The target is a Lon N-terminal domain-containing protein from Alteromonadales. Its site combines a largely hydrophobic surface of helices and loops with a neighboring strand whose backbone is open to hydrogen bonding.

Target sequence: MNKSIIKLPLFPLDIFLLPDGVTRLRIFEARYLKLVSLAITSGFIITSNNASSHNDGNAIREKKWGSWVDIINFDQGKDGILEIDVKCRSLVEIIDIDDSQHQQINSNQAPLQFVNVKAITHWAQDNPTESANQLLRSLQTLFNGQLLLQHLYNNKVVNNSHWVVARWLELLPIPFEIKKSFIFKHNYHEAKTLVNSIIFKDIH

Starting minibinder, 71 residues: MAKKLDSFSNPFVLDDGRTRTLLKELYQDDEGNFSIRSYFFDENGNVDAAWEGLLSESDSVNFMGKTYRRR

Computed backbone of the complex, before any changes:
């Protein structure tokens, strides 16, 4: 059986999150509290308005992509706001928005959206993977200085070049247009080259 | 006029001992629109890369584990 289409709740958020990436969200809107309760088992989809299809921005009906995440931790802030940590399981292609699951209960007051998605392969494991030791060591020093990142990743920087390059892409101050070009299964090497050039660039 | 709501400053060390700093700042303008200003500093504290991105989220934004609401 090949990839199937799965219906999952949609959480719009302007964030770039690759597989194994973790982030913390604060959930305060009623529809997203409902999303959390529905998503306990199968997760949910994060997408941003800037997440266009694999094509350039030229297409009339651009395909969208998103991050399929699992809830890995629940917490409550001192203000009573629900906090969740989510980990990206895979990237997905968003096929369409599907409101049919709640058509009879459809309310015009901030309805929770659902999307039909299909998992996509991100940096296929059969690509030759060279060591990213310099990037890993620099990333470790960044994590050592940041308690949030230490919490989100359980005090571990993973010794895996795909993982390390993905974390750097998420952190780097580059346009989303550039980041989104690295969601495809065959372009790990291009991503590593870019990250290397930015992190180790000697401008002065 | 945009106001800075938060910042995330994270130094890291290269193999040759130089320290670089990644800085991200969250801004919100008078209309409630969010933006991220990002800076990459060299060892001497000079900016060697900067970028600003408007965030498309309508009611709230997540910034480094915190959530900010549009007013």
């Amino acid at each position: 059986m090949n990839k199937s289409i799965i219906k999952l709740p949609l959480f719009p958020l302007d964030i770039f999150l690759l597989p194994d990436g973790v982030t913390r969200l604060r959930i305060f809107e009623a529809r997203y509290l409902k999303l959390v309760s529905l998503a306990i088992t199968s997760g949910f989809i994060i997408t941003s308005n800037n997440a266009s299809s694999h094509n350039d921005g030229n297409a009339i009906r651009e395909k969208k992509w998103g991050s399929w995440v699992d809830i890995i931790n629940f917490d409550q802030g001192k203000d009573g706001i629900l906090e969740i940590d989510v980990k990206c399981r895979s990237l997905v292609e968003i096929i369409d928005i599907d409101d049919s699951q709640h058509q009879q209960i459809n309310s015009n007051q901030a309805p929770l959206q659902f999307v039909n998605v299909k998992a996509i392969t991100h940096w296929a494991q059969d690509n030759p993977t060279e060591s990213a030791n310099q990037l890993l060591r620099s990333l470790q020093t960044l994590f050592n200085g940041q308690l949030l990142l230490q919490h989100l990743y359980n005090n571990k920087v993973v010794n895996n070049s795909h993982w390390v390059v993905a974390r750097w892409l998420e952190l780097l101050p580059i346009p989303f247009e550039i980041k989104k070009s690295f969601i495809f299964k065959h372009n790990y090497h291009e991503a590593k080259t870019l990250v290397n050039s930015i992190i180790f660039k000697d401008i002065h | 006029m945009a106001k800075k709501l938060d910042s995330f400053s994270n130094p890291f060390v290269l193999d040759d001992g130089r320290t670089r700093t990644l800085l991200k700042e969250l801004y919100q303008d008078d209309e409630g629109n969010f933006s991220i200003r990002s800076y990459f500093f060299d060892e001497n504290g000079n900016v060697d890369a900067a970028w600003e991105g408007l965030l498309s989220e309508s009611d709230s934004v997540n910034f480094m584990g915190k959530t900010y609401r549009r007013r």

The binder's first strand lies against the target's L142, W168 and I199, its middle strands cover the target's L171 to P175 and I198, and its last strands reach the target's R24 to F28. All structures and outcomes here are computed, and none has been confirmed by experiment. Each design mutates the current lead, initially the starting binder, and replaces it only by ranking better.

The first design combines N10H and E57D. N10, on strand 1, rests on the target's L142 and hydrogen bonds to its backbone and to Q146, while loop residue E57 has no steady partner. Predicted affinity is lower. The complex cannot be modelled reliably, so the cause is uncertain, though a rigid ring may fit poorly at position 10.

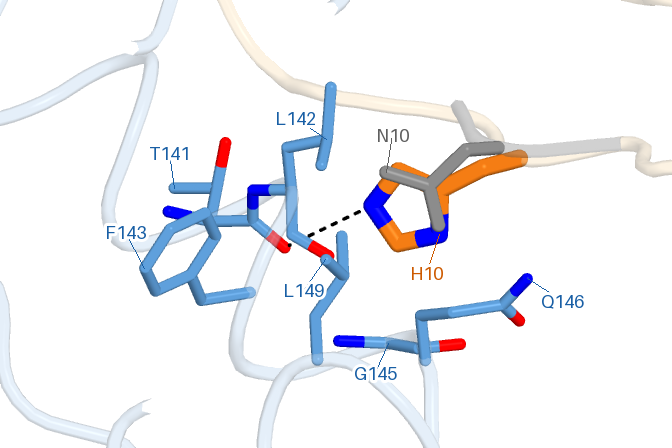
N10H is shown with the old side chain in gray, the new one in orange, and target residues including L142 and Q146 in blue. Here and below, any dashes link polar atoms that lie close in one sampled model; the text counts only contacts that most of the models share.

N10M replaces the same asparagine, with its hydrogen bonds to the target's L142 and Q146. This design comes out ahead in the prediction and becomes the current lead. Methionine lies against both residues, and the binder's S9 gains a backbone hydrogen bond to the target's Q146. A flexible, nonpolar chain probably suits the leucine surface better than an amide does.

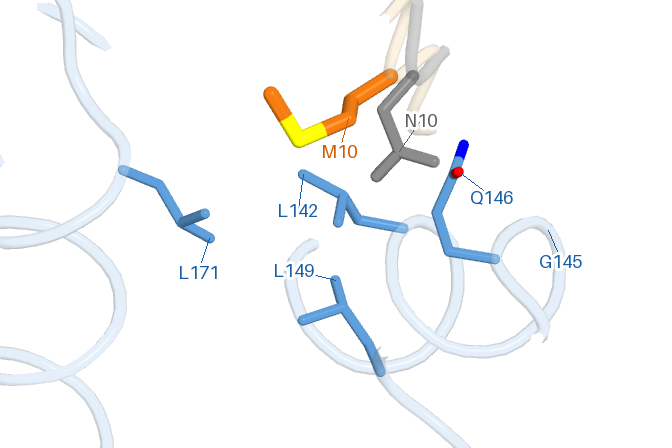
N10M is shown beside the target's L142, Q146 and L171.

F40P changes a strand 3 residue that covers the target's P173, I198 and I199. The result is a predicted loss. Proline keeps only P173, and the binder's R20, L22 and L55 also lose contacts. Lacking a backbone NH, proline may disturb the sheet as well as covering less hydrophobic surface.

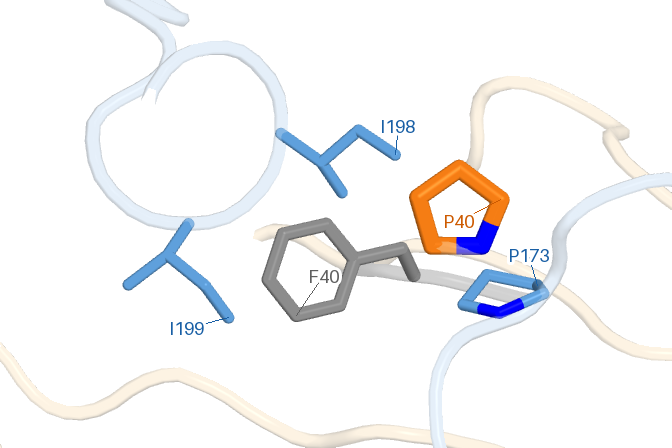
F40P appears with the target's P173, I198 and I199.

Next come Y39W and N62Y. Y39 grazes the target's P173, while N62, on strand 5, touches the target's L13 and L25 and hydrogen bonds to the R24 backbone. The ranking hardly moves. W39 has no steady contact, and Y62 meets the target's L13, I15 and T23, hydrogen bonding to the last, which looks like an even trade.

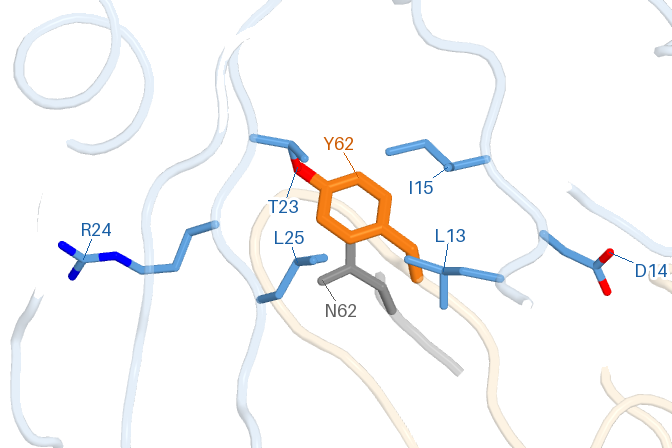
N62Y is drawn among the target's L13, I15, T23 and R24.

R20V is paired with E57N. From strand 2, R20 hydrogen bonds to the backbone of the target's I198 and I199, whereas E57 only brushes the target's N49. The design ranks far worse, and its placement on the target is unreliable. A short, branched valine may be unable to reach the helix end that arginine engages, although the two mutations are not separated.

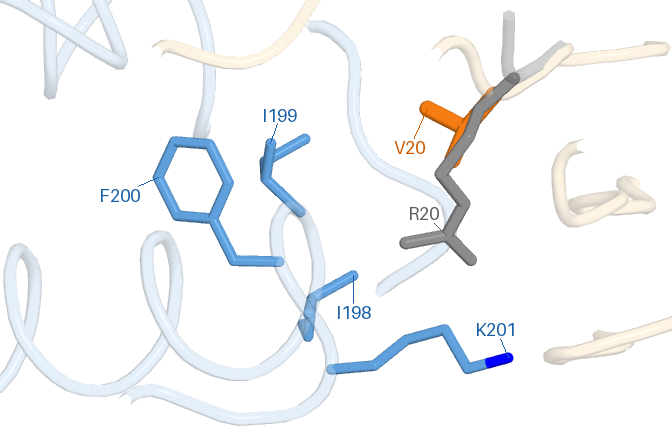
R20V is laid onto the earlier design's pose, near the target's I198 to K201.

F40L and W51Y alter adjacent strands, where F40 covers the target's P173, I198 and I199, and W51 lies on its P173 and P175. Together they are predicted to boost binding, and both enter the current lead. L40 retains the target's P173 and I198, Y51 adds I174 to the two prolines, and the binder's M10 reaches the target's L171. The smaller side chains may fit this loop more closely, but neither can be credited alone.

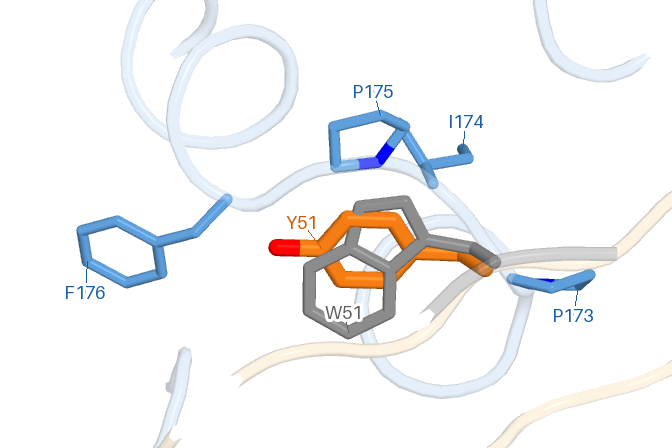
W51Y is shown against the target's P173, I174, P175 and F176.

D59A and M64W both fall in loops. D59 forms a salt bridge with the target's R31 but sits near its like-charged E29, and M64 skims the target's L148. Predicted affinity is essentially unchanged. A59 loses both charge interactions, W64 settles on the target's L149 and L171, and the binder's N62 loses its hydrogen bond, so gains and losses may cancel.

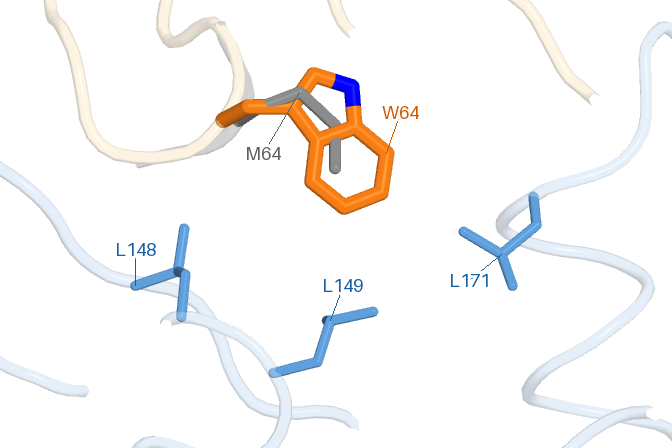
M64W appears beside the target's L148, L149 and L171.

On strand 4, D48I replaces a residue that leans on the target's K201, and G53Q one with no steady contact. The pair brings a predicted gain and is carried forward. I48 touches the target's K201 and I203, while Q53 just reaches its D14 and F176. The binder's R18 and R20 now form salt bridges with the target's D202. Removing an acid near D202 and adding hydrophobic contact could explain the gain, though Q53 may contribute.

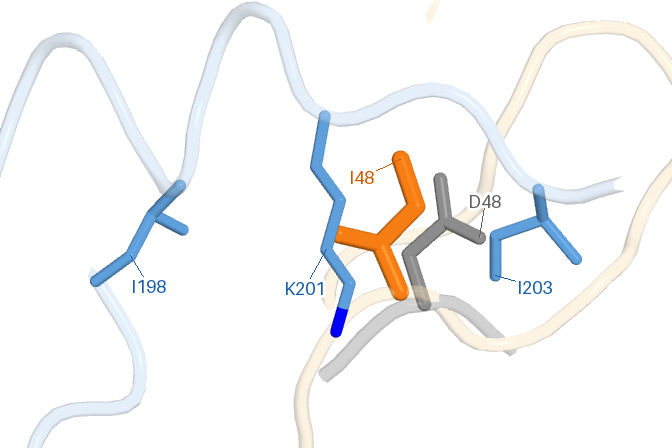
D48I is drawn with the target's I198, K201 and I203.

A50M and V61A change a residue at the fringe of the target's P173 and another with no regular partner. The design ranks level with the current lead. Methionine still only grazes the proline and A61 makes no steady contact, suggesting that neither side chain does much at the interface.

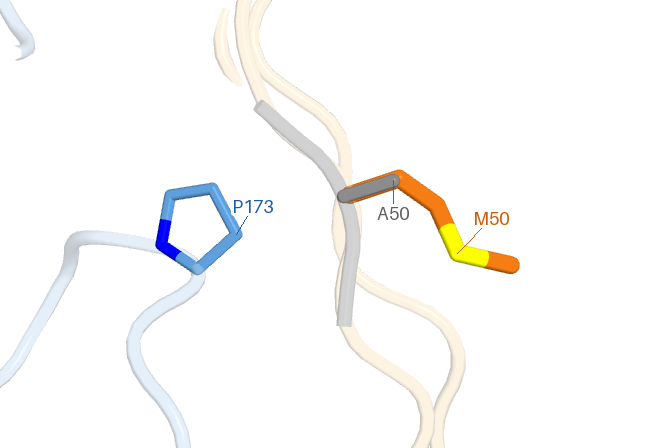
A50M is shown near the target's P173.

A49V comes with T67A. A49 lightly touches the target's P173 and I198, and T67, on strand 6, rests against its R26 and F28. There is no clear predicted gain or loss. V49 sits more fully on P173, while A67 keeps R26 but gives up F28, perhaps offsetting one small contact with another.

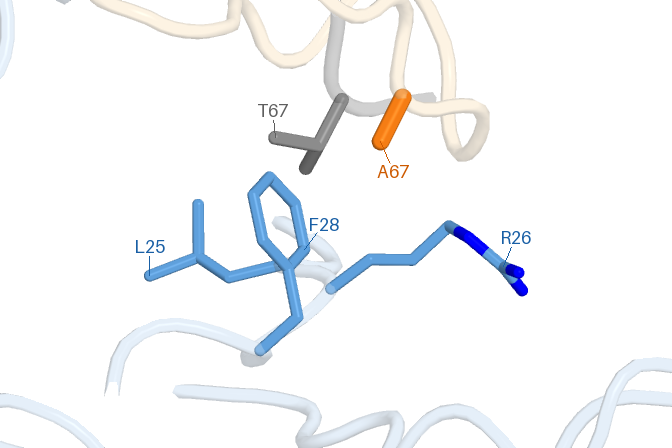
T67A appears alongside the target's L25, R26 and F28.

R20Y and G65E follow. In the current lead, R20 hydrogen bonds to the target's backbone at I199 and K201 and pairs with its D202, while G65 skirts the target's R24 and L148. Predicted binding holds steady. Y20 keeps only glancing contacts, but the binder's E65 and N62 gain hydrogen bonds to the target's R26, and Q53 gains one to its D14. These may compensate, even with E65 near the target's acidic E83, so arginine is not indispensable in this setting.

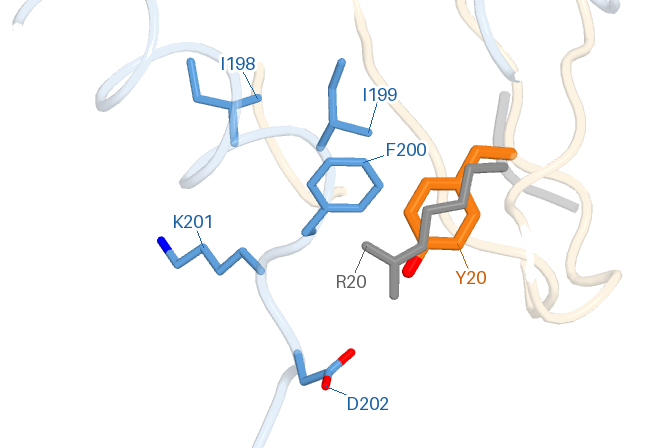
R20Y is drawn beside the target's I198 to D202.

A50V, made alone, returns to the alanine that grazes the target's P173. The ranking stays about the same. Valine makes the same marginal contact as alanine and methionine, so extra bulk here seems to find nothing to engage.

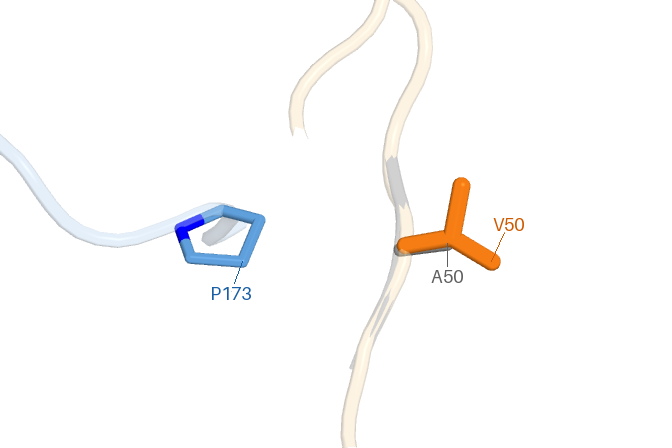
A50V is shown with the target's P173.

P11I is combined with K24E. P11 lightly contacts the target's T141, L142 and Q146, and K24, on strand 2, lies against the target's L171 and hydrogen bonds to its backbone. The design comes out even in the prediction. I11 remains peripheral, E24 loses the hydrogen bond, and the binder's S9 and M10 also shed contacts. New hydrogen bonds from the binder's N62 and G65 to the target's R26 may make up the difference.

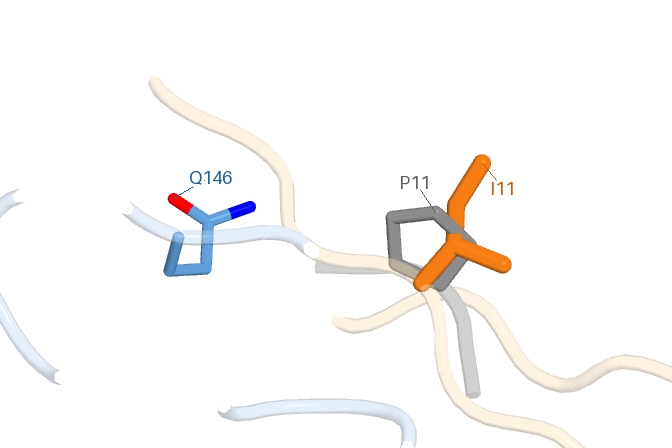
P11I appears near the target's Q146.

Y39F and S58H alter residues that just reach the target's P173 and N49, respectively. Predicted affinity is much as before. F39 stays marginal, whereas H58 lies against the target's P12 and L13 and hydrogen bonds to its D14. The binder's S56 loses contact with the target's N49, but the contacts do not clearly explain why the additions bring no benefit.

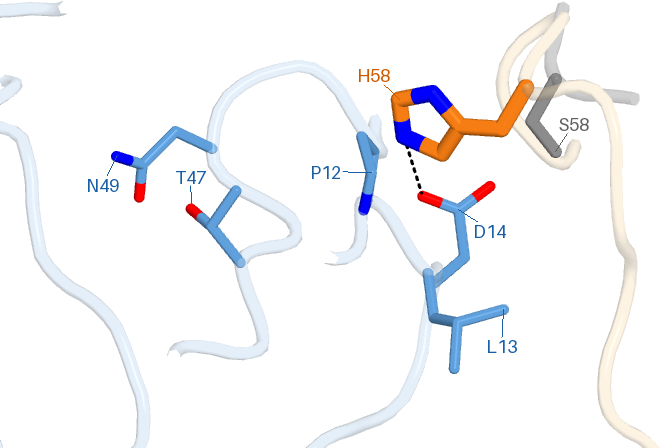
S58H is drawn among the target's P12, L13, D14 and N49.

K24F and E57Q replace the lysine bonded to the target's L171 backbone and a glutamate without a steady partner. The design ranks neither better nor worse. F24 only brushes L171 and Q57 stays free, while the binder's M10 picks up the target's L149. Taken with K24E, this suggests that the lysine's hydrogen bond is expendable.

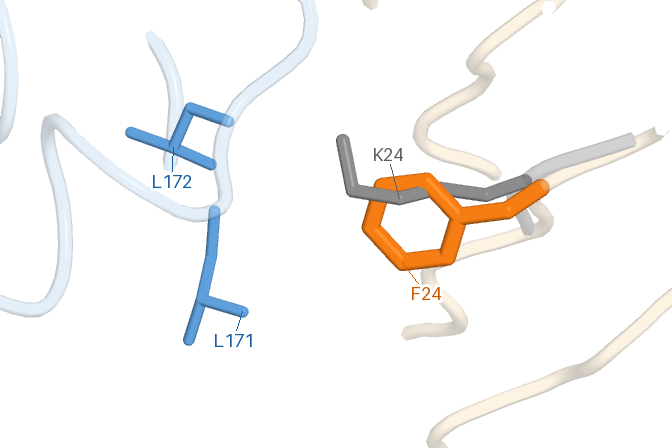
K24F is shown beside the target's L171 and L172.

R71K changes the binder's C-terminal residue, which has no lasting contact with the target. Binding is predicted to be about the same. Lysine keeps the positive charge and likewise finds no partner.

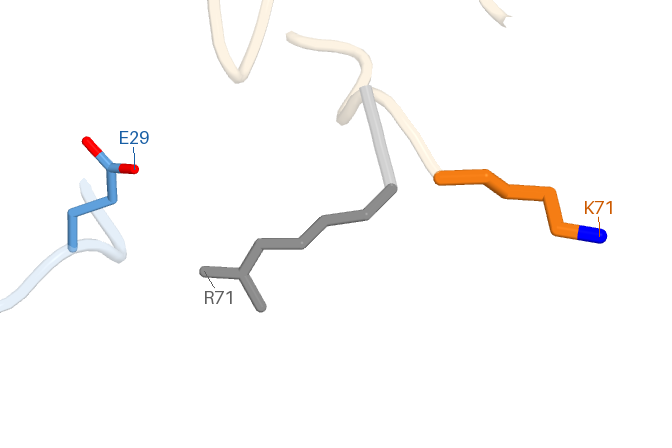
R71K appears with the target's E29.

R71G removes that same unengaged side chain altogether. The prediction shows no real change. Glycine makes no steady contact either, so neither charge nor size seems to matter at this terminus.

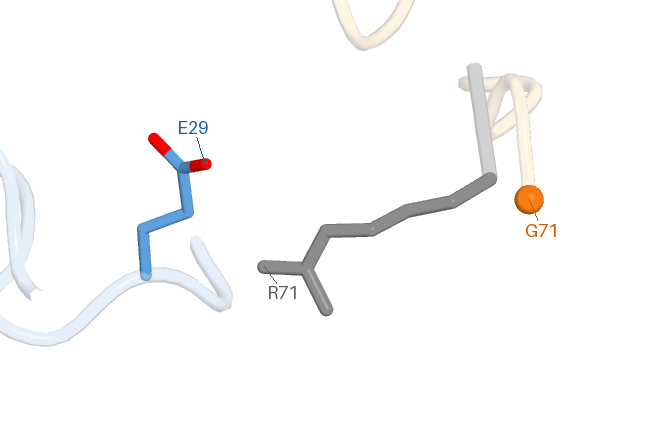
R71G is drawn with the target's E29.

The best design overall is the one produced by D48I and G53Q, which also carries N10M, F40L and W51Y. It ranks far better than the start, and its interface is predicted with confidence.

Final sequence: MAKKLDSFSMPFVLDDGRTRTLLKELYQDDEGNFSIRSYLFDENGNVIAAYEQLLSESDSVNFMGKTYRRR

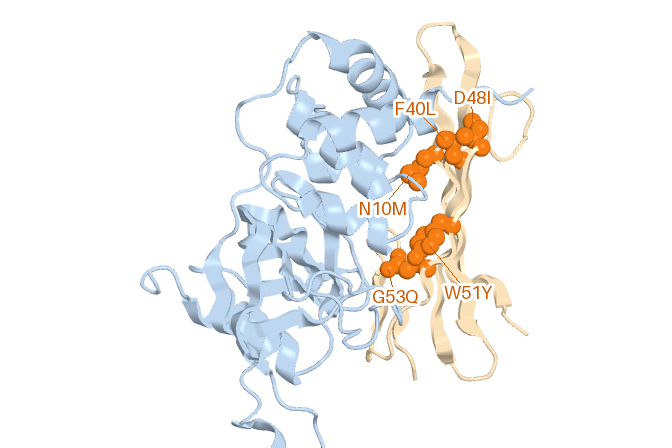
The whole final complex is shown with the target in pale blue, the binder in pale orange, and the side chains that differ from the start as orange spheres.

The predictions favor a binder sheet with a hydrophobic center and polar contacts around it. Position 10 prefers a flexible nonpolar chain against the target's L142, and methionine there is the only gain traced to a single mutation. Leucine at 40 together with tyrosine at 51 suits the target's I198 and its P173 to P175 loop. Isoleucine at 48, introduced with glutamine at 53, meets the target's K201 and I203, while arginines at 18 and 20 pair with its D202. The binder's F8, F12, V13, L14 and D15 also line the modelled interface, as do L55, S56 and R69, but their preferences are untested.

The changes to avoid are proline in the strand at 40 and, less certainly because each came with a mutation at 57, histidine at 10 and valine at 20. Binder positions 24, 39, 50 and 71 tolerate varied side chains, and designs that add aromatic contacts at 58, 62 or 64 bring no predicted gain.